# Side-chain changes in a minibinder against a deazaflavin-dependent oxidoreductase

The starting design was a 64-residue minibinder with three helices, modelled against a nitroreductase family deazaflavin-dependent oxidoreductase from Microbacteriaceae. All structures and effects on binding were computed, not measured.

Target sequence: MPPIERMLADVTGGRMQISSVFVPSLILTTRGAKSGLARDTVLMYTADGYGRAIVAGTNWAAPSHPAWTYNLLAHPEAEITVRGRRYVVRASVIDGDARDRVWRHLESQWPEYRAYERDSGRTARLFLLTLVRKLHG

Starting binder: LIFPASFFKTPEGRKLYRLYLRNLRKALAEREKEKKRNFPSPEEKEFVLDLLKHEIEVNEKAIQ

Predicted structure:
Amino acid sequence: MPPIERMLADVTGGRMQISSVFVPSLILTTRGAKSGLARDTVLMYTADGYGRAIVAGTNWAAPSHPAWTYNLLAHPEAEITVRGRRYVVRASVIDGDARDRVWRHLESQWPEYRAYERDSGRTARLFLLTLVRKLHG
Amino acid sequence: LIFPASFFKTPEGRKLYRLYLRNLRKALAEREKEKKRNFPSPEEKEFVLDLLKHEIEVNEKAIQ
Repeated sequence: MPPIERMLADVTGGRMQISSVFVPSLILTTRGAKSGLARDTVLMYTADGYGRAIVAGTNWAAPSHPAWTYNLLAHPEAEITVRGRRYVVRASVIDGDARDRVWRHLESQWPEYRAYERDSGRTARLFLLTLVRKLHG
Repeated sequence: LIFPASFFKTPEGRKLYRLYLRNLRKALAEREKEKKRNFPSPEEKEFVLDLLKHEIEVNEKAIQ
């Protein structure tokens, strides 16, 4: 399984390439939990259909949580960019019984996506990103 | 166990994407028809539609 071919980001098109398949992505801009400095990360997302984006801290099955999840826990207001349009969003943690429902939603698009959580040996952090306001330019 | 690129090029993988894409298009059509008062703000309607449209566009290209 070639790890370099697993992810290529197309930030101008708002998509991520996993091998030869493009998936929808956004740019998440978080405030560093310790530094306070802006940090950009390209993430896969799916809409929940009710005005929120879902992002998962699978970190490609790495045993540690990705940095952006710590940043959102410390500073839940963030920015996302979707096709060049910028939005301020607020992150809320998906926990409890809602986790299984959200995983089923994610896996309806990406079969076996939850395997990254299993293989990581940790509980992946799941977030809902809810609009606060649109930004200009 | 991870999304192999070859699965999404198989007839089974393409069928899965087409079903998901049809569900996204249905959701988009339903959200476009909703009155603005059913959203917390006009910006929320714009945001919902933008996320769905982007997801649809990317998935449409993925199954070609």

The binder's third helix made most of the contacts. Its Phe47 lay against target Ile80, Tyr87, Val89 and Leu131, and its Leu51 against target Tyr45, Ala53 and Val82. Binder Glu46, Asp50 and Glu57 formed salt bridges with target Lys134, Arg85 and Arg83, respectively. The first two helices reached target Val21 and the region from Gln109 to Tyr116. Each trial changed the best binder so far, called the baseline.

Trial 1. In I2V+F3M+R31P, the binder gave up Ile2, which touched target Tyr116, Phe3, which lay against target Trp110 and Tyr113, and Arg31, which hydrogen-bonded to the backbone of target Gly49. Predicted affinity turned out lower, and the variant could not be placed reliably. Proline may have disrupted the second helix, although its effect was not tested alone.

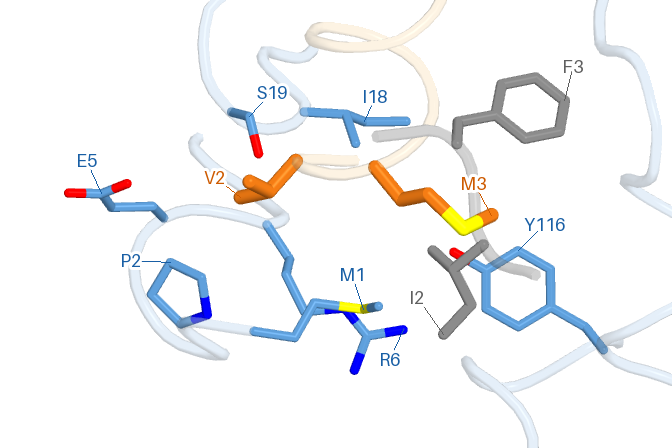
I2V and F3M overlaid on the baseline pose near target Ile18, Ser19 and Tyr116, with old side chains gray, new ones orange and target residues blue. These views use one predicted model apiece and draw its polar contacts as dashes; the text goes by what most predictions agree on, which may be fewer bonds.

Trial 2. F3I+Y17N+E55F+E57R replaced Phe3, the lightly engaged Tyr17 and two glutamates. Glu55 had hydrogen-bonded to target Thr46 and Ala47, and Glu57 had paired with target Arg83. The combination appeared detrimental to predicted binding and gave no dependable pose. Exchanging a salt bridge for two neighboring positive charges was one plausible cause.

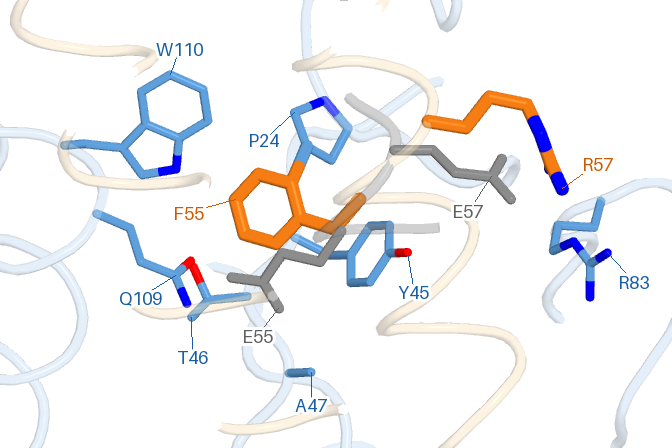
E55F and E57R near target Thr46, Ala47 and Arg83.

Trial 3. F3L+F47W altered two aromatic contacts, those of Phe3 with target Trp110 and Tyr113 and of Phe47 with the patch around target Tyr87. Modelled binding trailed that of the baseline, and the binder's position was uncertain. Tryptophan may have fitted the patch poorly, but the change at position 3 could also have contributed.

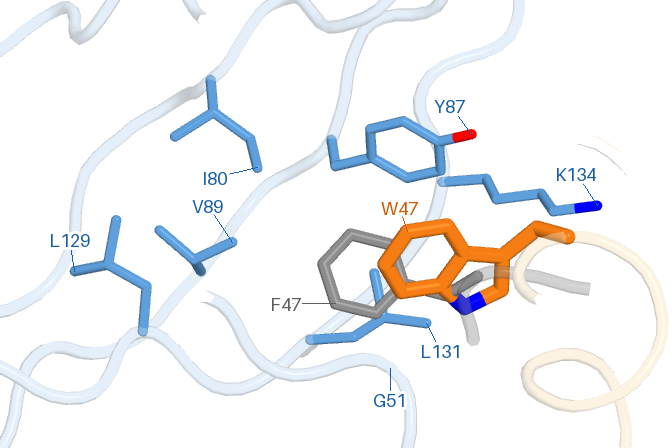
F47W beside target Ile80, Tyr87, Val89 and Leu131.

Trial 4. P4F+H54N+K61R replaced Pro4, which had no steady contact, His54, which hydrogen-bonded to the backbone of target Gly14 and Ser25, and Lys61, near target Arg15. These changes raised the predicted affinity and were carried forward. Phe4 met target Ile18, Met44, Trp60, Trp110, Tyr113 and Tyr116. Asn54 hydrogen-bonded to target Gly14 and Tyr45, while Arg61 leaned on target Arg15 despite their like charges. Burying a new aromatic ring was an attractive explanation, though no change was isolated.

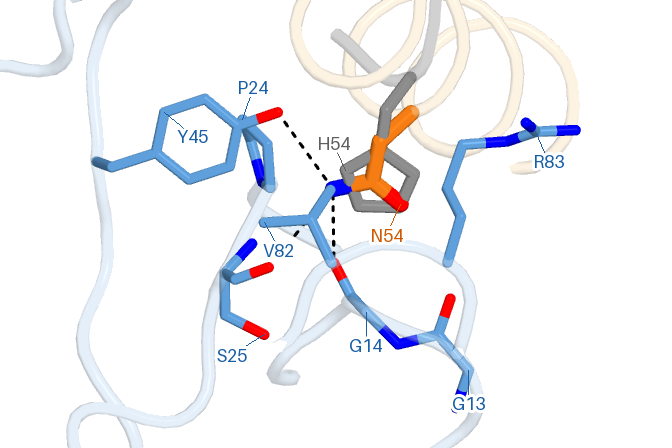
H54N among target Gly14, Ser25, Tyr45, Val82 and Arg83.

Trial 5. The next variant was L1I+F7N+F47P. Leu1 had touched target Tyr116, Phe7 target Pro111, and Phe47 the patch around target Tyr87. Relative to the baseline, expected affinity was greatly lowered, with no trustworthy pose. Two rings had left the interface, and proline, which lacks a backbone amide hydrogen, probably strained the third helix.

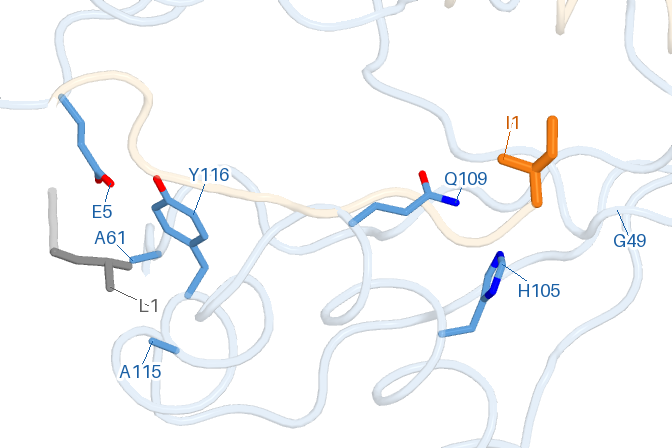
L1I overlaid on the baseline pose near target Ala115 and Tyr116.

Trial 6. F3I+F8M+K9V+L51F changed Phe3, now against target Pro111 and Glu112, Phe8, against target Val21 and Trp110, and Lys9, which grazed target Ser20. It also enlarged Leu51, beside target Tyr45, Ala53 and Val82. Predicted affinity turned out far lower, and no convincing complex emerged. Crowding at position 51 and poorer packing of the first helix were both possible causes.

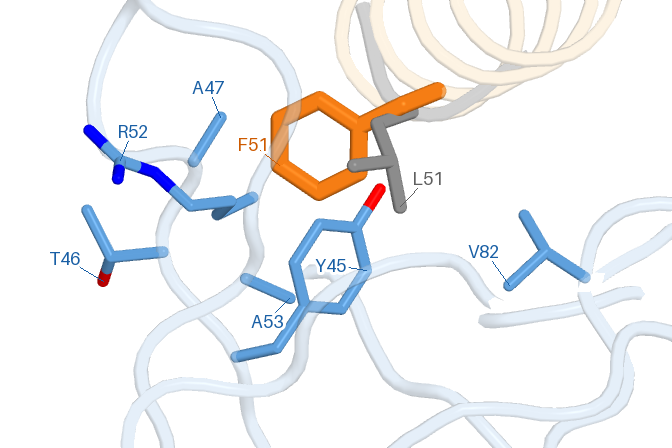
L51F overlaid on the baseline pose beside target Tyr45, Ala53 and Val82.

Trial 7. N54Y replaced the asparagine that hydrogen-bonded to target Gly14 and Tyr45 and rested against target Val82 and Arg83. This single change appeared detrimental to modelled binding and left the pose unresolved. The site had accommodated histidine and asparagine, so tyrosine was probably too large to reach the same partners.

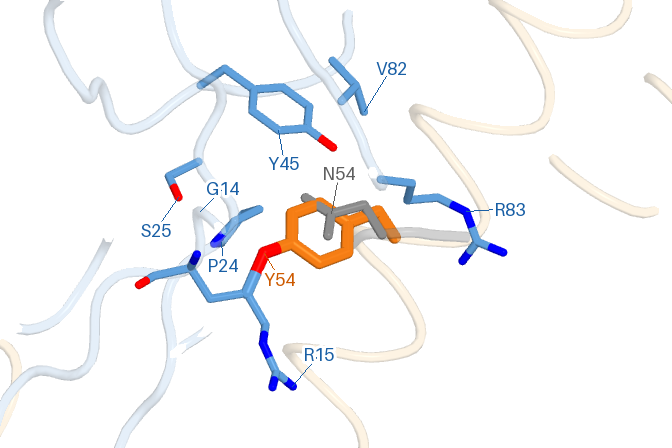
N54Y among target Gly14, Tyr45, Val82 and Arg83.

Trial 8. L1R+F47A+R61D removed Leu1 from target Tyr116, Phe47 from its hydrophobic patch and Arg61 from beside target Arg15. Predicted binding fell far behind that of the baseline, without a reliable placement. Aspartate might have attracted target Arg15, but any such benefit was outweighed, perhaps because alanine left most of the patch uncovered.

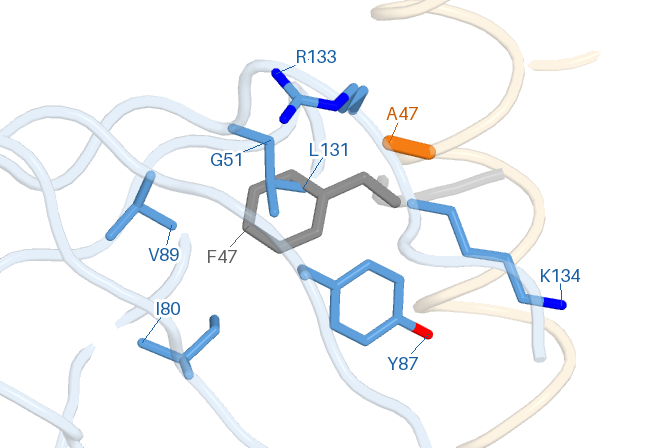
F47A facing target Ile80, Tyr87, Val89 and Leu131.

Trial 9. V58S put a small hydroxyl-bearing side chain in place of a valine that contacted target Arg15, Phe22, Val23 and Pro24. Introducing it raised the computed affinity, and it joined the baseline. Ser58 touched only target Val23 and Pro24, so added contact did not explain the gain. Serine may have suited the nearby polar backbone, and it is unbranched, which could ease crowding.

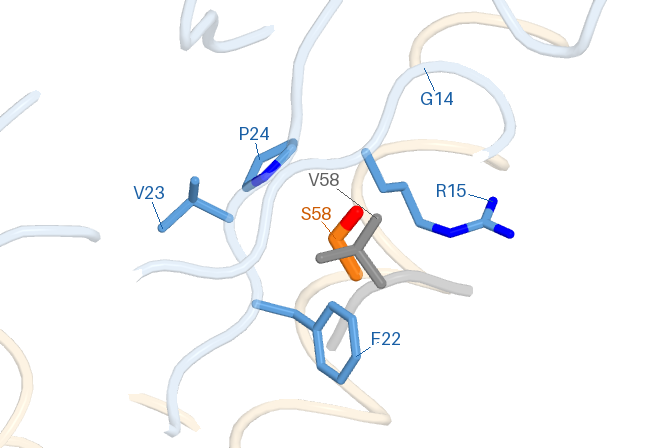
V58S near target Arg15, Phe22, Val23 and Pro24.

Trial 10. In F4L+A62R, leucine replaced the ring lying against target Met44, Trp60, Trp110, Tyr113 and Tyr116, and arginine replaced an alanine that skimmed target Val21 and Phe22. Expected affinity was lowered relative to the baseline. Leu4 reached only target Trp110 and Pro111. Arg62 contacted target Phe22 and Trp110 and hydrogen-bonded to the backbone of the former, but this seemingly did not offset the lost aromatic packing.

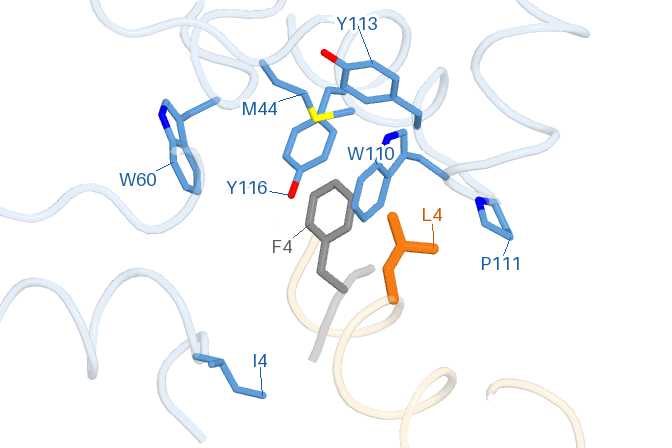
F4L near target Trp60, Trp110, Pro111, Tyr113 and Tyr116.

Trial 11. L16H changed a leucine in the second helix that rested on target Pro111. Predicted affinity turned out higher, and the change was retained. His16 kept that contact, added one with target Gln109 and hydrogen-bonded to its backbone. The likely advantage was a ring that could both pack and bond. Elsewhere, binder Tyr17 met target Trp110, and Ser58 bonded to the backbone of target Val23.

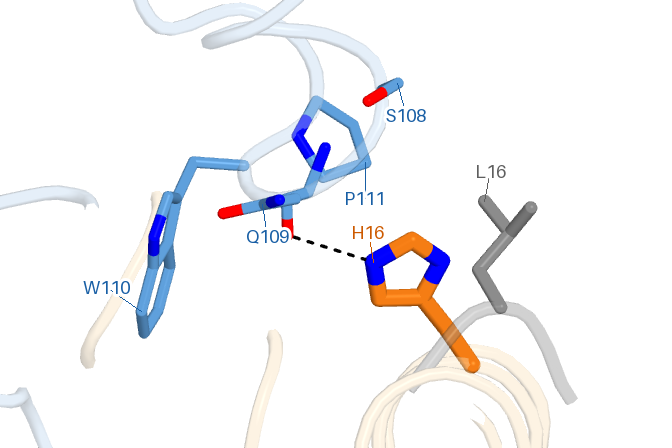
L16H beside target Gln109, Trp110 and Pro111.

Trial 12. E46A+L51A+K53L+A62F altered the third helix. Glu46 had formed salt bridges with target Arg85 and Lys134, and Leu51 had contacted target Tyr45, Arg52 and Ala53. Lys53 had lain against target Arg83, while Ala62 scarcely reached target Phe22. The set appeared severely detrimental to predicted binding, and no credible pose was found. Losing charge pairing and hydrophobic bulk together may have been responsible.

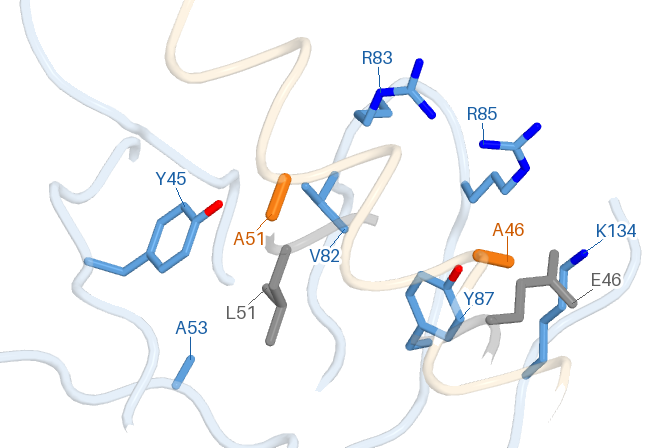
L51A and E46A overlaid on the baseline pose near target Tyr45, Ala53, Arg85 and Lys134.

Trial 13. E43D shortened a glutamate that touched target Lys134 and hydrogen-bonded to its backbone. Modelled binding resembled that of the baseline, which stayed as it was. Asp43 made the same two interactions, suggesting that either acid could serve here.

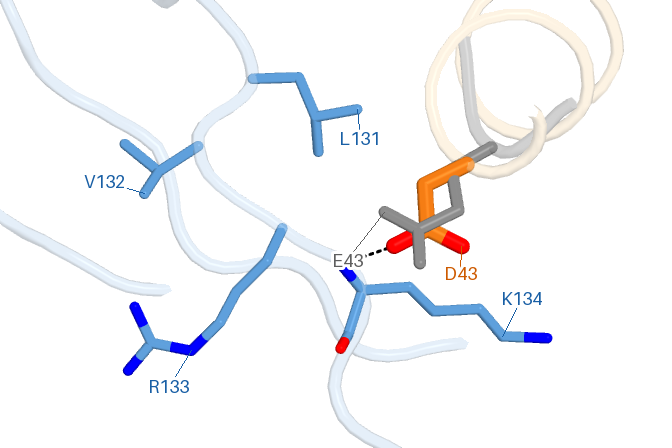
E43D near target Arg133 and Lys134.

Trial 14. A5Q+L51A+E57A replaced Ala5, which brushed target Leu8, Leu51, which packed beside target Tyr45, and Glu57, the partner of target Arg83. These changes sharply lowered the predicted affinity and left no well-defined pose. As in trial 12, a shortened side chain at position 51 accompanied a lost salt bridge, so their costs could not be separated.

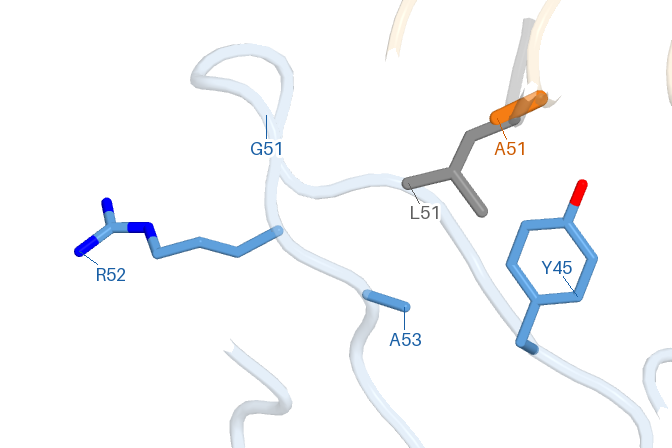
L51A overlaid on the baseline pose near target Tyr45, Arg52 and Ala53.

Trial 15. The variant I2P+A5L+Y20M+E44F changed Ile2 and Ala5, which made little contact, Tyr20, against target Gln109, and Glu44, against target Leu131. Expected affinity was raised, and all four changes entered the baseline. Pro2 reached target Trp60, Leu5 met target Phe22, and Met20 spanned target Gln109 and Trp110. Phe44 covered target Gly51 and Leu131, a surface plausibly better suited to a ring than to a charge. The gain probably reflected broader nonpolar contact, but could not be apportioned.

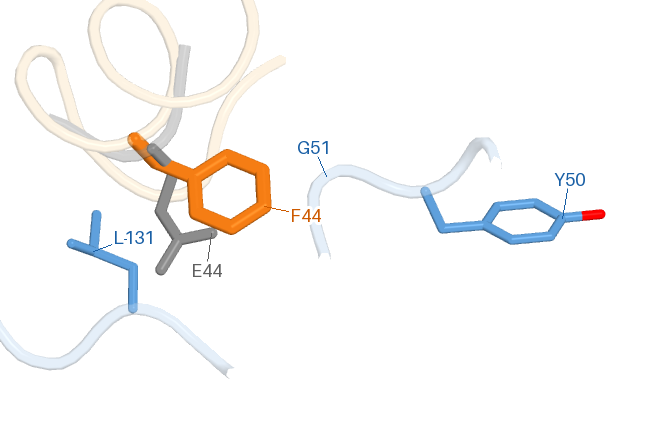
E44F beside target Tyr50, Gly51 and Leu131.

Trial 16. V48W enlarged a valine that only just reached target Gly51. Predicted affinity turned out higher, and the tryptophan was kept. Trp48 lay against target Tyr50 and Gly51. Glycine leaves its backbone exposed, so the broad indole ring probably covered loop surface beyond the reach of valine.

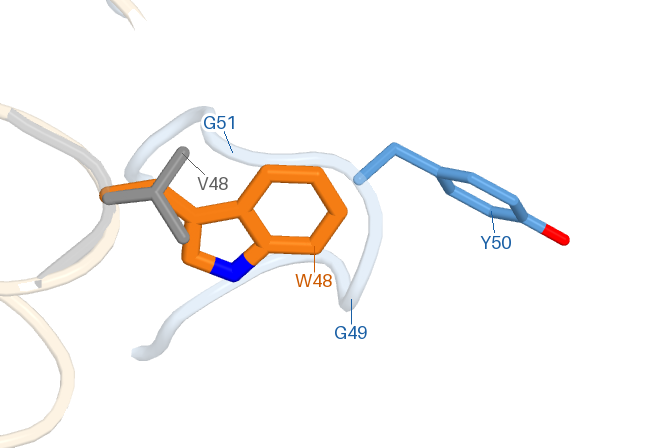
V48W beside target Gly49, Tyr50 and Gly51.

Trial 17. M20Y+N54H restored two starting residues. Met20 had touched target Gln109 and Trp110, while Asn54 had hydrogen-bonded to target Ser25 and Tyr45. The pair appeared detrimental to computed binding. Tyr20 gained a hydrogen bond to target Gln109 but missed Trp110. His54 kept the bond to target Ser25 but merely packed against Tyr45, and binder Ser58 lost its bond to target Val23. Either change could have caused the decline.

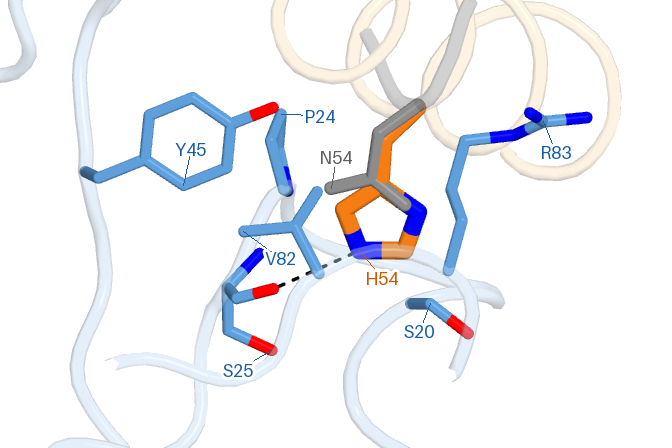
N54H among target Ser25, Tyr45, Val82 and Arg83.

Trial 18. F3A+E43D trimmed Phe3, then against target Pro111, Glu112 and Tyr116, and Glu43, against target Lys134. Predicted binding surpassed that of the baseline, and both changes were adopted. Ala3 touched only target Glu112, and Asp43 hydrogen-bonded to the backbone of target Lys134. Binder Phe4 gained contact with target Glu112, while Leu5 shifted onto target Ile18 and Val21. E43D alone had made little difference on an earlier baseline, hinting that alanine helped the first helix settle. The ring at position 3 was evidently dispensable in this setting.

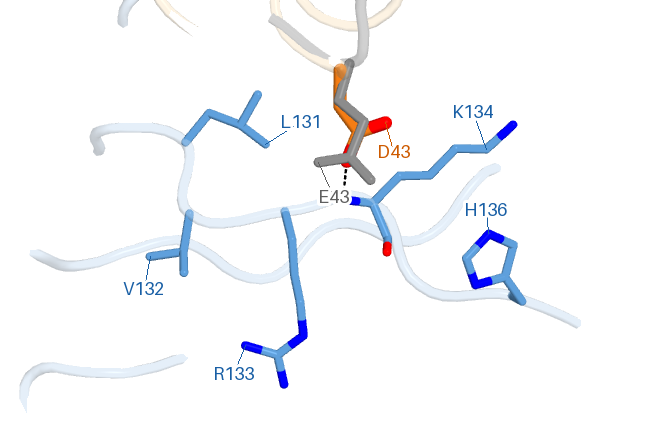
E43D near target Arg133 and Lys134.

The variant from trial 18 was the best overall, with a confidently modelled interface and far stronger predicted binding than the starting design.

Final binder: LPAFLSFFKTPEGRKHYRLMLRNLRKALAEREKEKKRNFPSPDFKEFWLDLLKNEIESNERAIQ

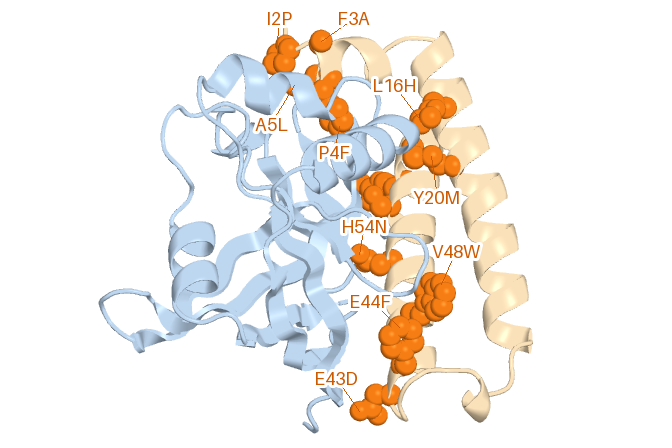
The whole final complex, with the target pale blue, the binder pale orange and side chains that differ from the start shown as orange spheres.

For this target, the predictions favored two groups of largely hydrophobic contacts. In the binder's third helix, Phe47 covered target Ile80, Tyr87 and Leu131, Leu51 met target Tyr45 and Val82, and aromatic residues at 44 and 48 covered the loop around target Gly51. In the first two helices, Phe4, Phe8 and Met20 gathered around target Trp110, with Leu5 on target Ile18 and Val21. Position 3 could be small.

The favored polar contacts were histidine at binder position 16, bonding to the backbone of target Gln109, and compact residues at 54 and 58, asparagine and serine, near target Val23 to Ser25. Acids at 46, 50 and 57 complemented target Lys134, Arg85 and Arg83, and either acid served at 43.

The predictions argued most directly against tyrosine at binder position 54. They also disfavored replacing Phe4, Phe47 or Leu51, removing the salt-bridging acids, and placing proline within the second or third helix, although those changes were only ever tested alongside others.